The starting design is a 113-residue nanobody directed at a PAS domain-containing protein from Denitrovibrio.

Target sequence: MDDVCGAMVQMDLDGRIISWNQSAENILGFKEEEVLGINGVQNIFVNNVGDEDMLDVAKTGEVYYSFESYVRNSNGEMQPVALVTSPISDEEGTVTGVTILISNILLI

Starting nanobody: QVQLQESGGGLVQAGGSLRLSCAASGNSGVLLIMGWYRQAPGKEREFVAAIALNGQTKYADSVKGRFTISRDNAKNTVYLQMNSLKPEDTAVYYCASLLFPYWGQGTQVTVSS

The predicted pose of the binder on its target:
């Protein structure tokens, strides 16, 4: 078992989920079929604090690091996670979306 | 795939200092957040400190002001400077990658009174 896969979610710049891997299901509880096309910012990656919007940071081309963000899981609970967001760019270098890497490894 | 190897553990008197190192090898381009955890006998593994690629850090309350995490990205190495050590810091210390969850084998730190 040499291939460890981190939890990975991709969204477009409107916040619609375009990919959701098995590790994301294990951590947050949603199956991919339940979330594809749904607005992830409004339903899962809810900003409950005055921090910058991850989509706004991605539009600048920057990588965003968070040791403690709160995301909504399939039980409706706000779950602490570490996350990193990286912009997705098209062939012309224009940002079209964001990749979100997520960990529930406890930071307590 | 990444391999993590800790070093620098040992026996030290209370009030003393140690510096742990964690060398990463393999596909190290995915080491965006690295951390230290520790596990004392019979206890759950607990968070100690983390550092992001951009230098941001986070510490457990029990080690704030005494421990410092740092990284040398050119060497793919993360360090934990442990000062003012207490017997309750005695544990096996593990280096970890948080987002792509790899773990080292651990290094023993023993603090005698």
């Amino acid at each position: 078992m040499d291939d460890v896969c981190g939890a990975m979610v991709q969204m477009d710049l409107d916040g619609r989920i375009i990919s959701w891997n098995q590790s994301a299901e294990n951590i947050l509880g949603f199956k991919e079929e339940e979330v594809l096309g749904i607005n992830g910012v409004q339903n899962i990656f809810v900003n409950n604090v005055g921090d910058e919007d991850m989509l706004d940071v991605a539009k600048t081309g920057e990588v965003y690091y968070s040791f403690e963000s709160y995301v909504r899981n399939s039980n409706g609970e706000m779950q602490p996670v570490a996350l990193v967001t990286s912009p997705i760019s098209d062939e012309e270098g224009t940002v079209t979306g964001v990749t979100i890497l997520i960990s529930n490894i406890l930071l307590i | 795939q990444v391999q993590l190897q800790e070093s620098g553990g040992g026996l030290v008197q209370a009030g003393g200092s140690l510096r742990l190192s964690c060398a990463a090898s393999g596909n190290s381009g995915v080491l965006l957040i690295m951390g230290w955890y520790r596990q004392a006998p019979g206890k759950e593994r607990e968070f100690v400190a983390a550092i992001a690629l951009n230098g941001q850090t986070k510490y457990a309350d029990s080690v704030k002001g005494r421990f410092t995490i740092s990284r040398d990205n050119a060497k793919n190495t993360v360090y934990l400077q442990m000062n003012s050590l207490k017997p309750e810091d005695t544990a096996v210390y593990y280096c970890a990658s948080l987002l792509f969850p790899y773990w080292g084998q651990g290094t023993q730190v023993t603090v005698s009174s």

Residues are numbered sequentially along each chain, without an antibody numbering scheme. Every structure and outcome here is computed, and none is measured.

The nanobody sits on a largely hydrophobic surface of strands and loops. Its CDR2 gathers around the target's Tyr65 and Phe67, with binder Lys58 forming a salt bridge to target Glu68. CDR1 touches target Phe67 and Val84, while CDR3 lies along the strand containing target Ser103 and reaches Val4. The framework joins in too, laying Tyr37 and Phe47 against the target's tail, Ile105 through Ile108.

## Leu99→Pro

In CDR3, Leu99→Pro underperforms the starting design in silico by a wide margin. The leucine rests on target Val84, Leu101, Ile102 and Ser103, whereas the proline variant cannot be placed on the target with confidence. Proline has a short reach and restricts the backbone, which may disturb the neighboring hydrogen bond from binder Leu98 to target Ser103.

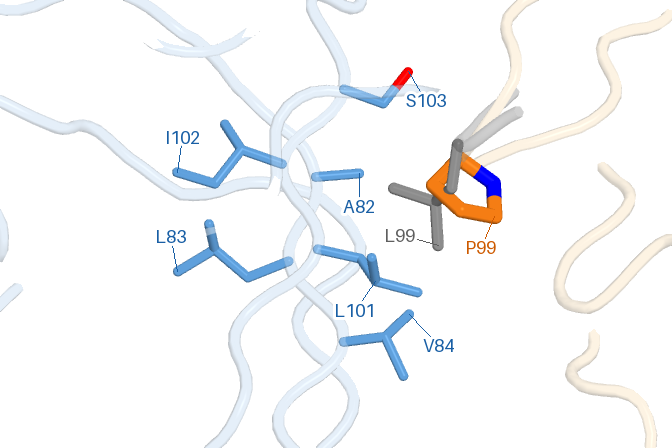
Leu99→Pro near target Val84, Leu101 and Ser103, with the old side chain gray, the new one orange and target residues blue. Throughout, dashed lines are the polar contacts of just the one model drawn; the text follows the consensus of the predictions, so the two can differ.

## Lys58→Ser

The calculation strongly disfavors Lys58→Ser in CDR2. Lysine does double duty, packing its hydrocarbon stem against target Phe67 and Leu107 while its charged tip pairs with Glu68. With serine, no reliable pose emerges. A short, neutral side chain probably fills neither role.

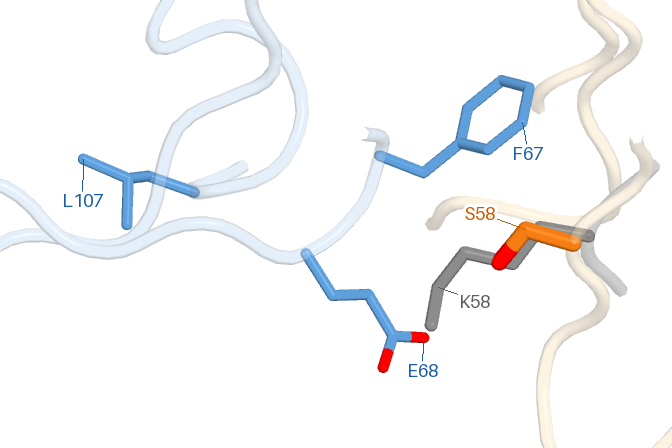
Lys58→Ser beside target Phe67, Glu68 and Leu107.

## Leu32→Gly

Leu32→Gly, in CDR1, comes out about level with the starting design, which stays the running best. The leucine's contact with target Val84 gives way to a faint brush with Tyr65, and binder Leu99 stops packing on target Ser103. This leucine appears dispensable, perhaps because other binder residues also cover Val84.

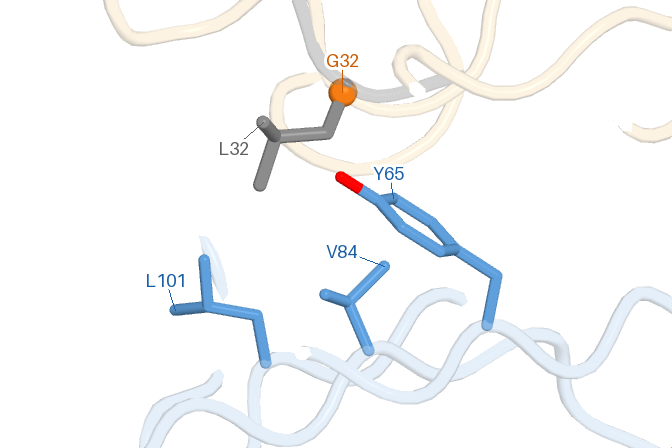
Leu32→Gly with target Tyr65, Val84 and Leu101.

## Leu99→Phe

Leu99→Phe outperforms the starting design in silico and becomes the running best. The ring keeps the leucine's partners and extends to target Ala82 and Leu83. Elsewhere, binder Ala50 packs against target Leu107, and binder Lys58 hydrogen-bonds to that residue's backbone. Fuller coverage of a nonpolar patch is a plausible source of the gain.

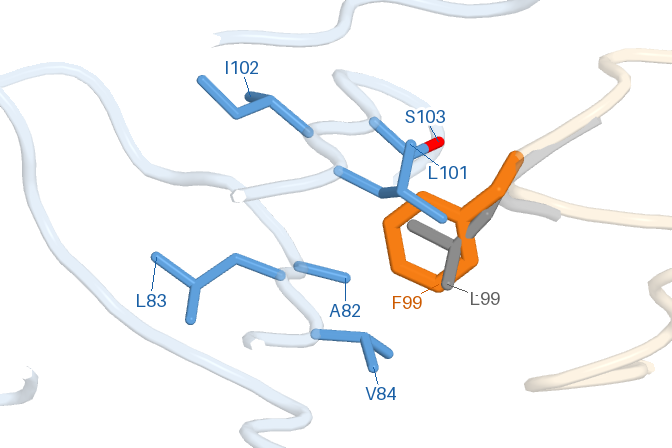
Leu99→Phe against target Ala82, Leu83, Val84 and Leu101.

## Leu53→Lys

The calculation barely distinguishes Leu53→Lys from the running best, so the leucine stays. Both side chains pack against target Tyr65 from CDR2. Lysine's stem can presumably stand in for leucine against the ring, leaving its charge in solvent.

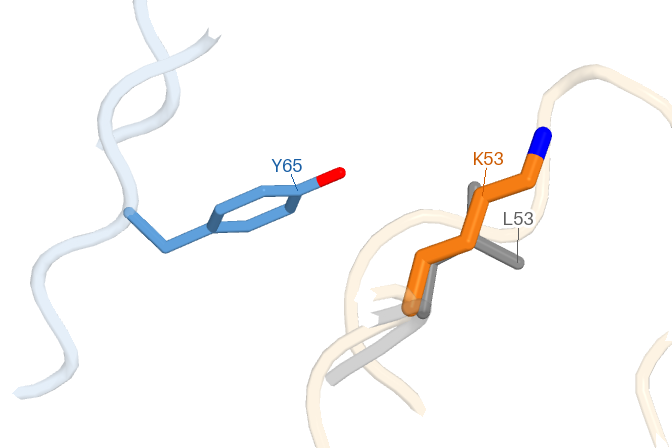
Leu53→Lys next to target Tyr65.

## Phe99→His

Phe99→His is disfavored by the calculation. Histidine retains target Leu101, Ile102 and Ser103 and makes a backbone-to-backbone hydrogen bond with Gly6, but lets go of Ala82, Leu83 and Val84. The framework grip also rearranges, with binder Tyr37 moving its hydrogen bond from target Leu106 to Ile105. A more polar ring seems less suited to this greasy patch.

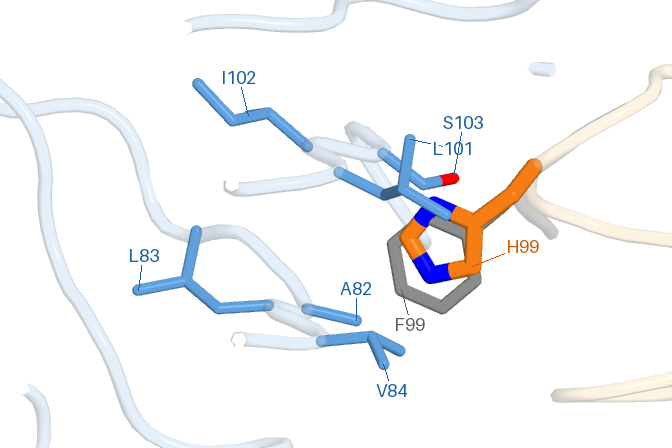
Phe99→His with target Ala82, Leu83, Val84 and Leu101 through Ser103.

## Pro101→Ser

Also in CDR3, Pro101→Ser underperforms the running best in silico. The proline only grazes target Val4 and Ile105, and serine grazes just Ile105. Binder Tyr37 loses its packing on target Leu106, while binder Ala50 gains Phe67. Such light contacts explain little, and proline's value here may lie in stiffening the loop.

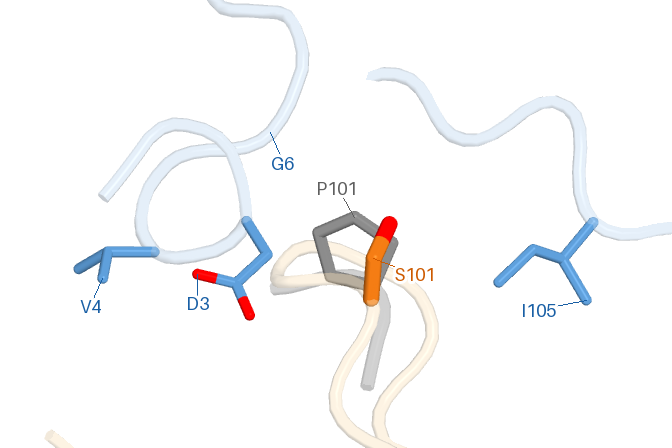
Pro101→Ser near target Val4 and Ile105.

## Ala52→Trp

Ala52→Trp, in CDR2, is heavily disfavored by the calculation. Alanine's methyl group tucks against target Tyr65 and Phe67, but with tryptophan the complex has no dependable predicted arrangement. Most likely the space beside these aromatic rings is too tight for a bulky indole.

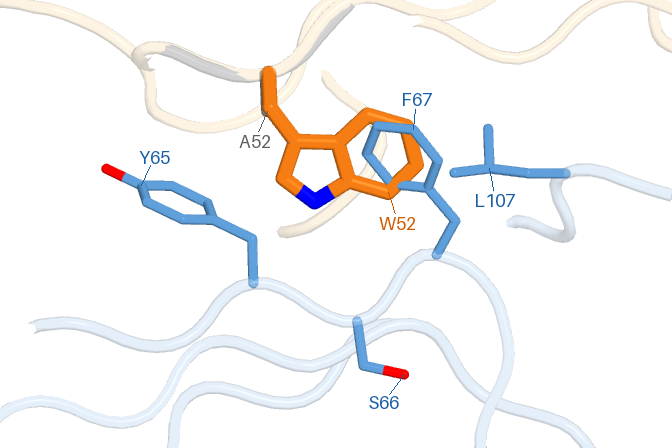
Ala52→Trp laid onto the earlier design's pose, beside target Tyr65 and Phe67.

## Ser28→Pro/Ile33→Met/Phe99→Ile

Together, Ser28→Pro/Ile33→Met/Phe99→Ile outperform the running best in silico, and all three are carried forward. In CDR1, position 28 makes no lasting target contact before or after, while the flexible Met33 keeps target Phe67 and Val84 and adds Tyr65 and Ser66. Binder Ile99 holds target Ala82, Leu83, Val84 and Leu101 but releases Ile102 and Ser103.

Next door, binder Phe100 now packs on target Gly6 and Leu101, though the framework loses some packing on the target's tail. The new hydrophobic fit may suit the strands better, but no single edit can be credited.

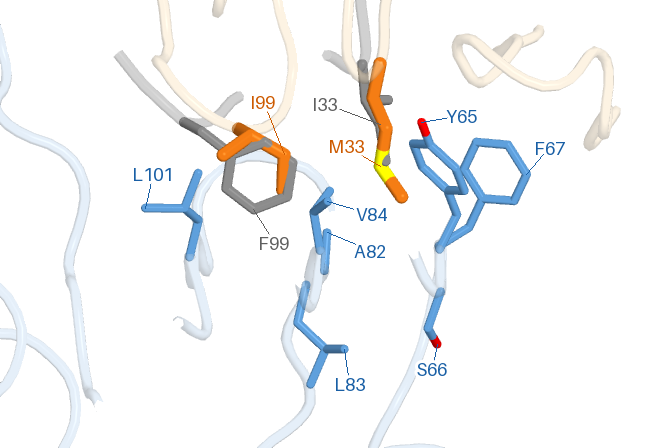
Ile33→Met and Phe99→Ile with target Tyr65, Phe67, Val84 and Leu101.

## Phe100→Gly

Phe100→Gly makes little difference in silico and is not kept. The ring's packing on target Gly6 and Leu101 dwindles to glancing contacts with Cys5, Gly6 and Ser103. Binder Met33 and Ile99 shed some packing, while binder Leu32 and Tyr37 gain some. Either these shifts offset the loss or the ring contributes little.

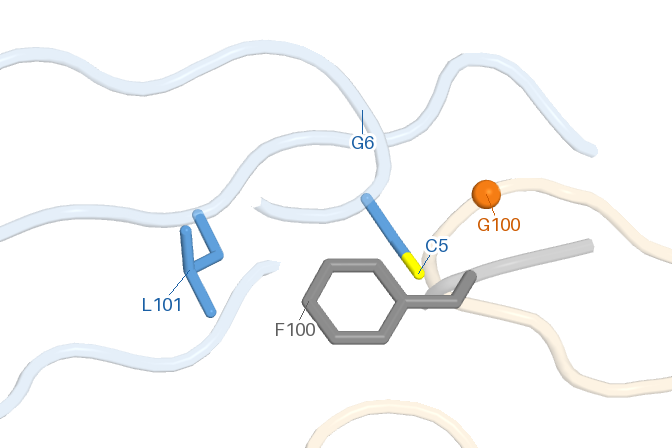
Phe100→Gly near target Cys5, Gly6 and Leu101.

## Phe100→Val

Phe100→Val also roughly ties with the running best, leaving phenylalanine in place. Valine gives up target Gly6 and Leu101 and merely skims Val4. With no compensating contacts elsewhere, this strengthens the inference that the ring is optional.

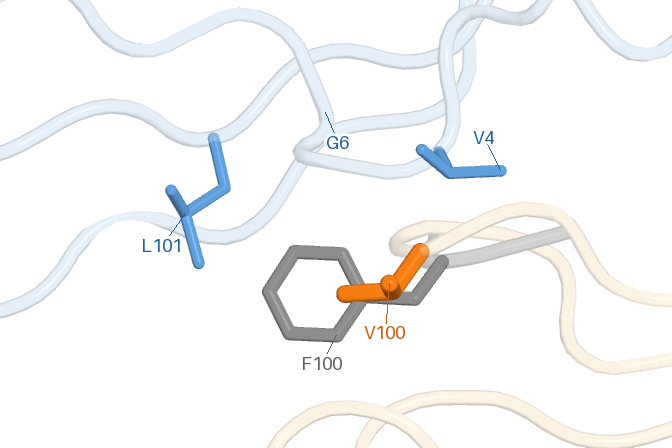
Phe100→Val near target Val4, Gly6 and Leu101.

## Ile99→Tyr

In silico, Ile99→Tyr underperforms badly. The pose shifts, and tyrosine leaves target Ala82, Leu83 and Val84 to hydrogen-bond with the backbone of Gly6 and Ala7, packing there and on Leu101 and Ile102. Binder Tyr37 loses its hydrogen bond to target Leu106.

Phenylalanine fits this position in an earlier design, so the hydroxyl is a likelier cause than the ring. As with histidine, new hydrogen bonds do not appear to repay leaving the nonpolar patch.

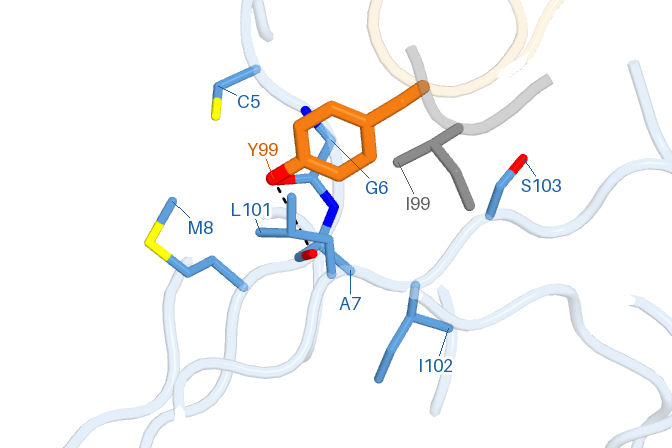
Ile99→Tyr with target Gly6, Ala7, Leu101 and Ile102.

## Thr57→Glu

The calculation is essentially indifferent to Thr57→Glu in CDR2, and threonine stays. Either residue hardly reaches target Phe67, which suggests a peripheral position with room for a charge. Binder Gln56 gains a hydrogen bond to the backbone of target Tyr65, without evident benefit.

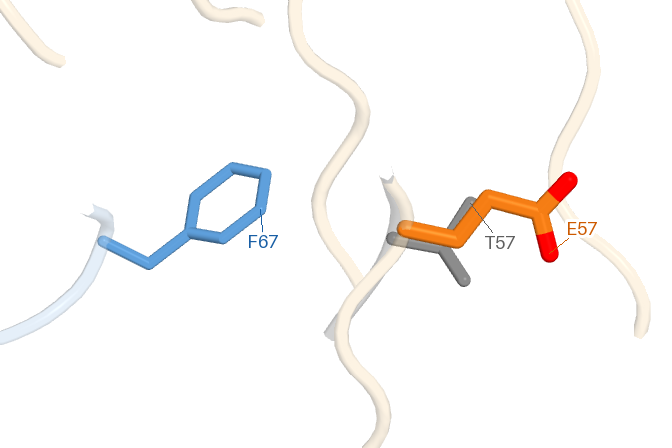
Thr57→Glu near target Phe67.

## Leu53→Ile/Thr57→Pro/Phe100→Asn

The combination Leu53→Ile/Thr57→Pro/Phe100→Asn is sharply disfavored by the calculation. Binder Ile53 still packs on target Tyr65, and Pro57 stays at the fringe of Phe67. Binder Asn100 trades packing on target Gly6 and Leu101 for a hydrogen bond to the Gly6 backbone.

These contacts do not explain so large a drop, since each position tolerates other edits. Proline might strain the backbone beside the binder's Lys58, but that possibility is not tested alone.

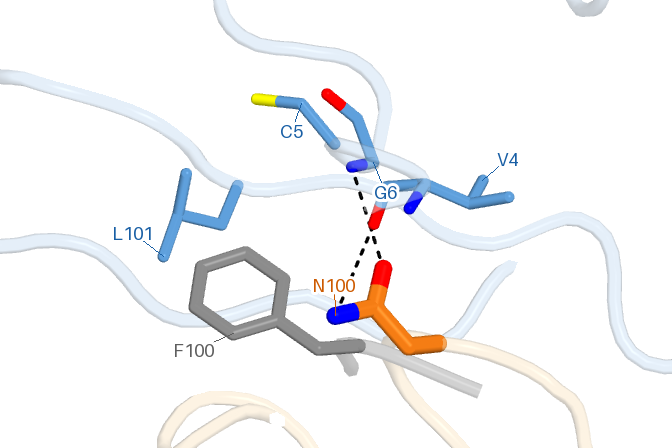
Phe100→Asn near target Val4, Gly6 and Leu101.

## Leu98→Ile

Leu98→Ile, in CDR3, is favored by the calculation and becomes the running best. The backbone hydrogen bond to target Ser103 survives, while the side chain's packing moves from target Leu106 to Leu107. Binder Met33 gives up target Tyr65 and Ser66. Isoleucine branches close to the backbone and prefers an extended conformation, so it may steady this stretch against the target's strand.

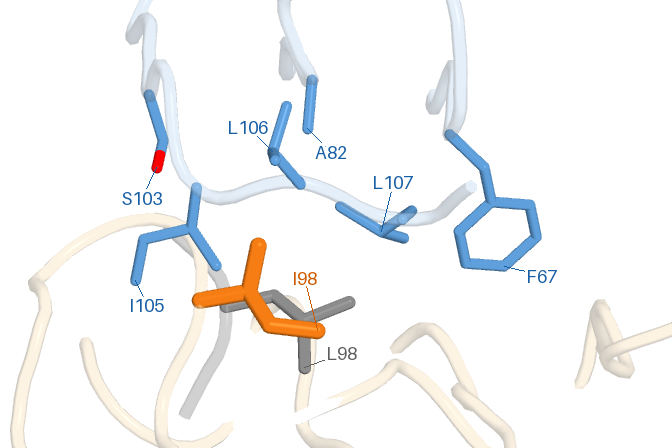
Leu98→Ile with target Ser103, Leu106 and Leu107.

## Leu53→Lys/Ile99→Leu/Pro101→Ser

Leu53→Lys/Ile99→Leu/Pro101→Ser finishes about even with the running best in silico and is not adopted. Binder Lys53 keeps target Tyr65, and binder Leu99 keeps Leu83, Val84 and Leu101 but loses Ala82. Binder Ser101 replaces packing on target Val4 and Ile105 with light touches on Ser103 and Ile105.

New contacts from binder Leu32, Phe47 and Lys58 may compensate. Since serine at 101 is disfavored alone in an earlier design, its cost seems to depend on the surrounding residues.

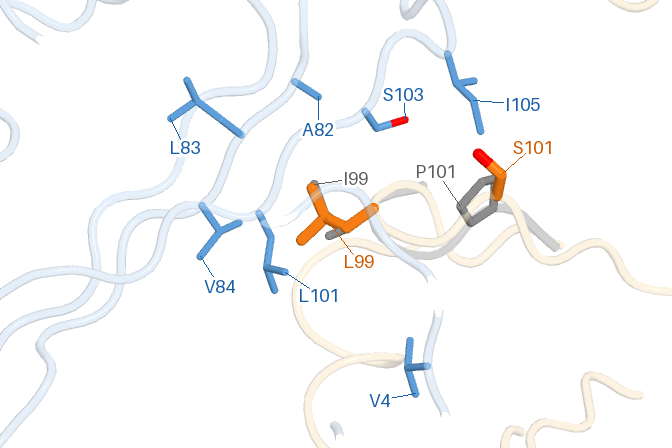
Ile99→Leu and Pro101→Ser with target Val4, Ala82, Val84 and Ile105.

## What this target wants

The best design overall carries Ser28→Pro/Ile33→Met/Leu98→Ile/Leu99→Ile relative to the start. It far outperforms the starting nanobody in silico, and its interface is predicted with confidence.

Final nanobody: QVQLQESGGGLVQAGGSLRLSCAASGNPGVLLMMGWYRQAPGKEREFVAAIALNGQTKYADSVKGRFTISRDNAKNTVYLQMNSLKPEDTAVYYCASIIFPYWGQGTQVTVSS

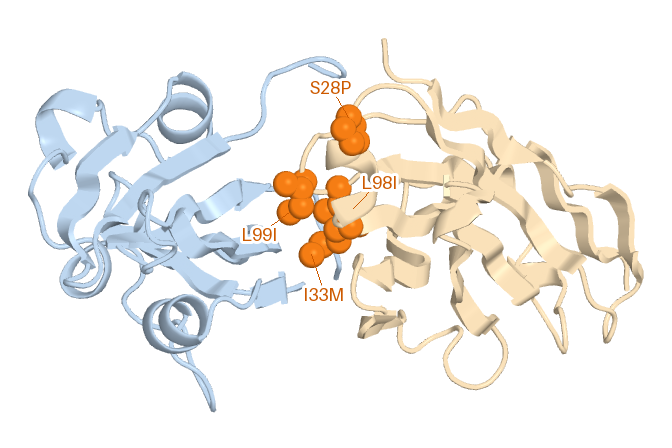
The final complex, with the target pale blue, the binder pale orange and side chains that differ from the start as orange spheres.

The predictions favor a hydrophobic CDR3 laid along the target's strands. Binder position 98 does better with isoleucine than leucine, packing on target Leu107 and keeping a backbone hydrogen bond to Ser103. Position 99 needs a nonpolar side chain, such as isoleucine, leucine or phenylalanine, over target Val84 and Leu101, ideally reaching Ala82 and Leu83. Proline is the safer choice at binder position 101.

Around target Tyr65 and Phe67, the predictions favor keeping the small alanine at binder position 52 and the long, positive Lys58 that reaches target Glu68. Binder Met33 adds packing on target Phe67, though its separate contribution is unknown. Framework Tyr37 and Phe47 hold the target's tail, but neither is tested by an edit.

Binder positions 32, 53, 57 and 100 accept the single edits tried, although changing the last three together is costly. The things to avoid are bulk at 52, loss of the lysine at 58, and proline or a polar ring at 99, even one that brings new hydrogen bonds.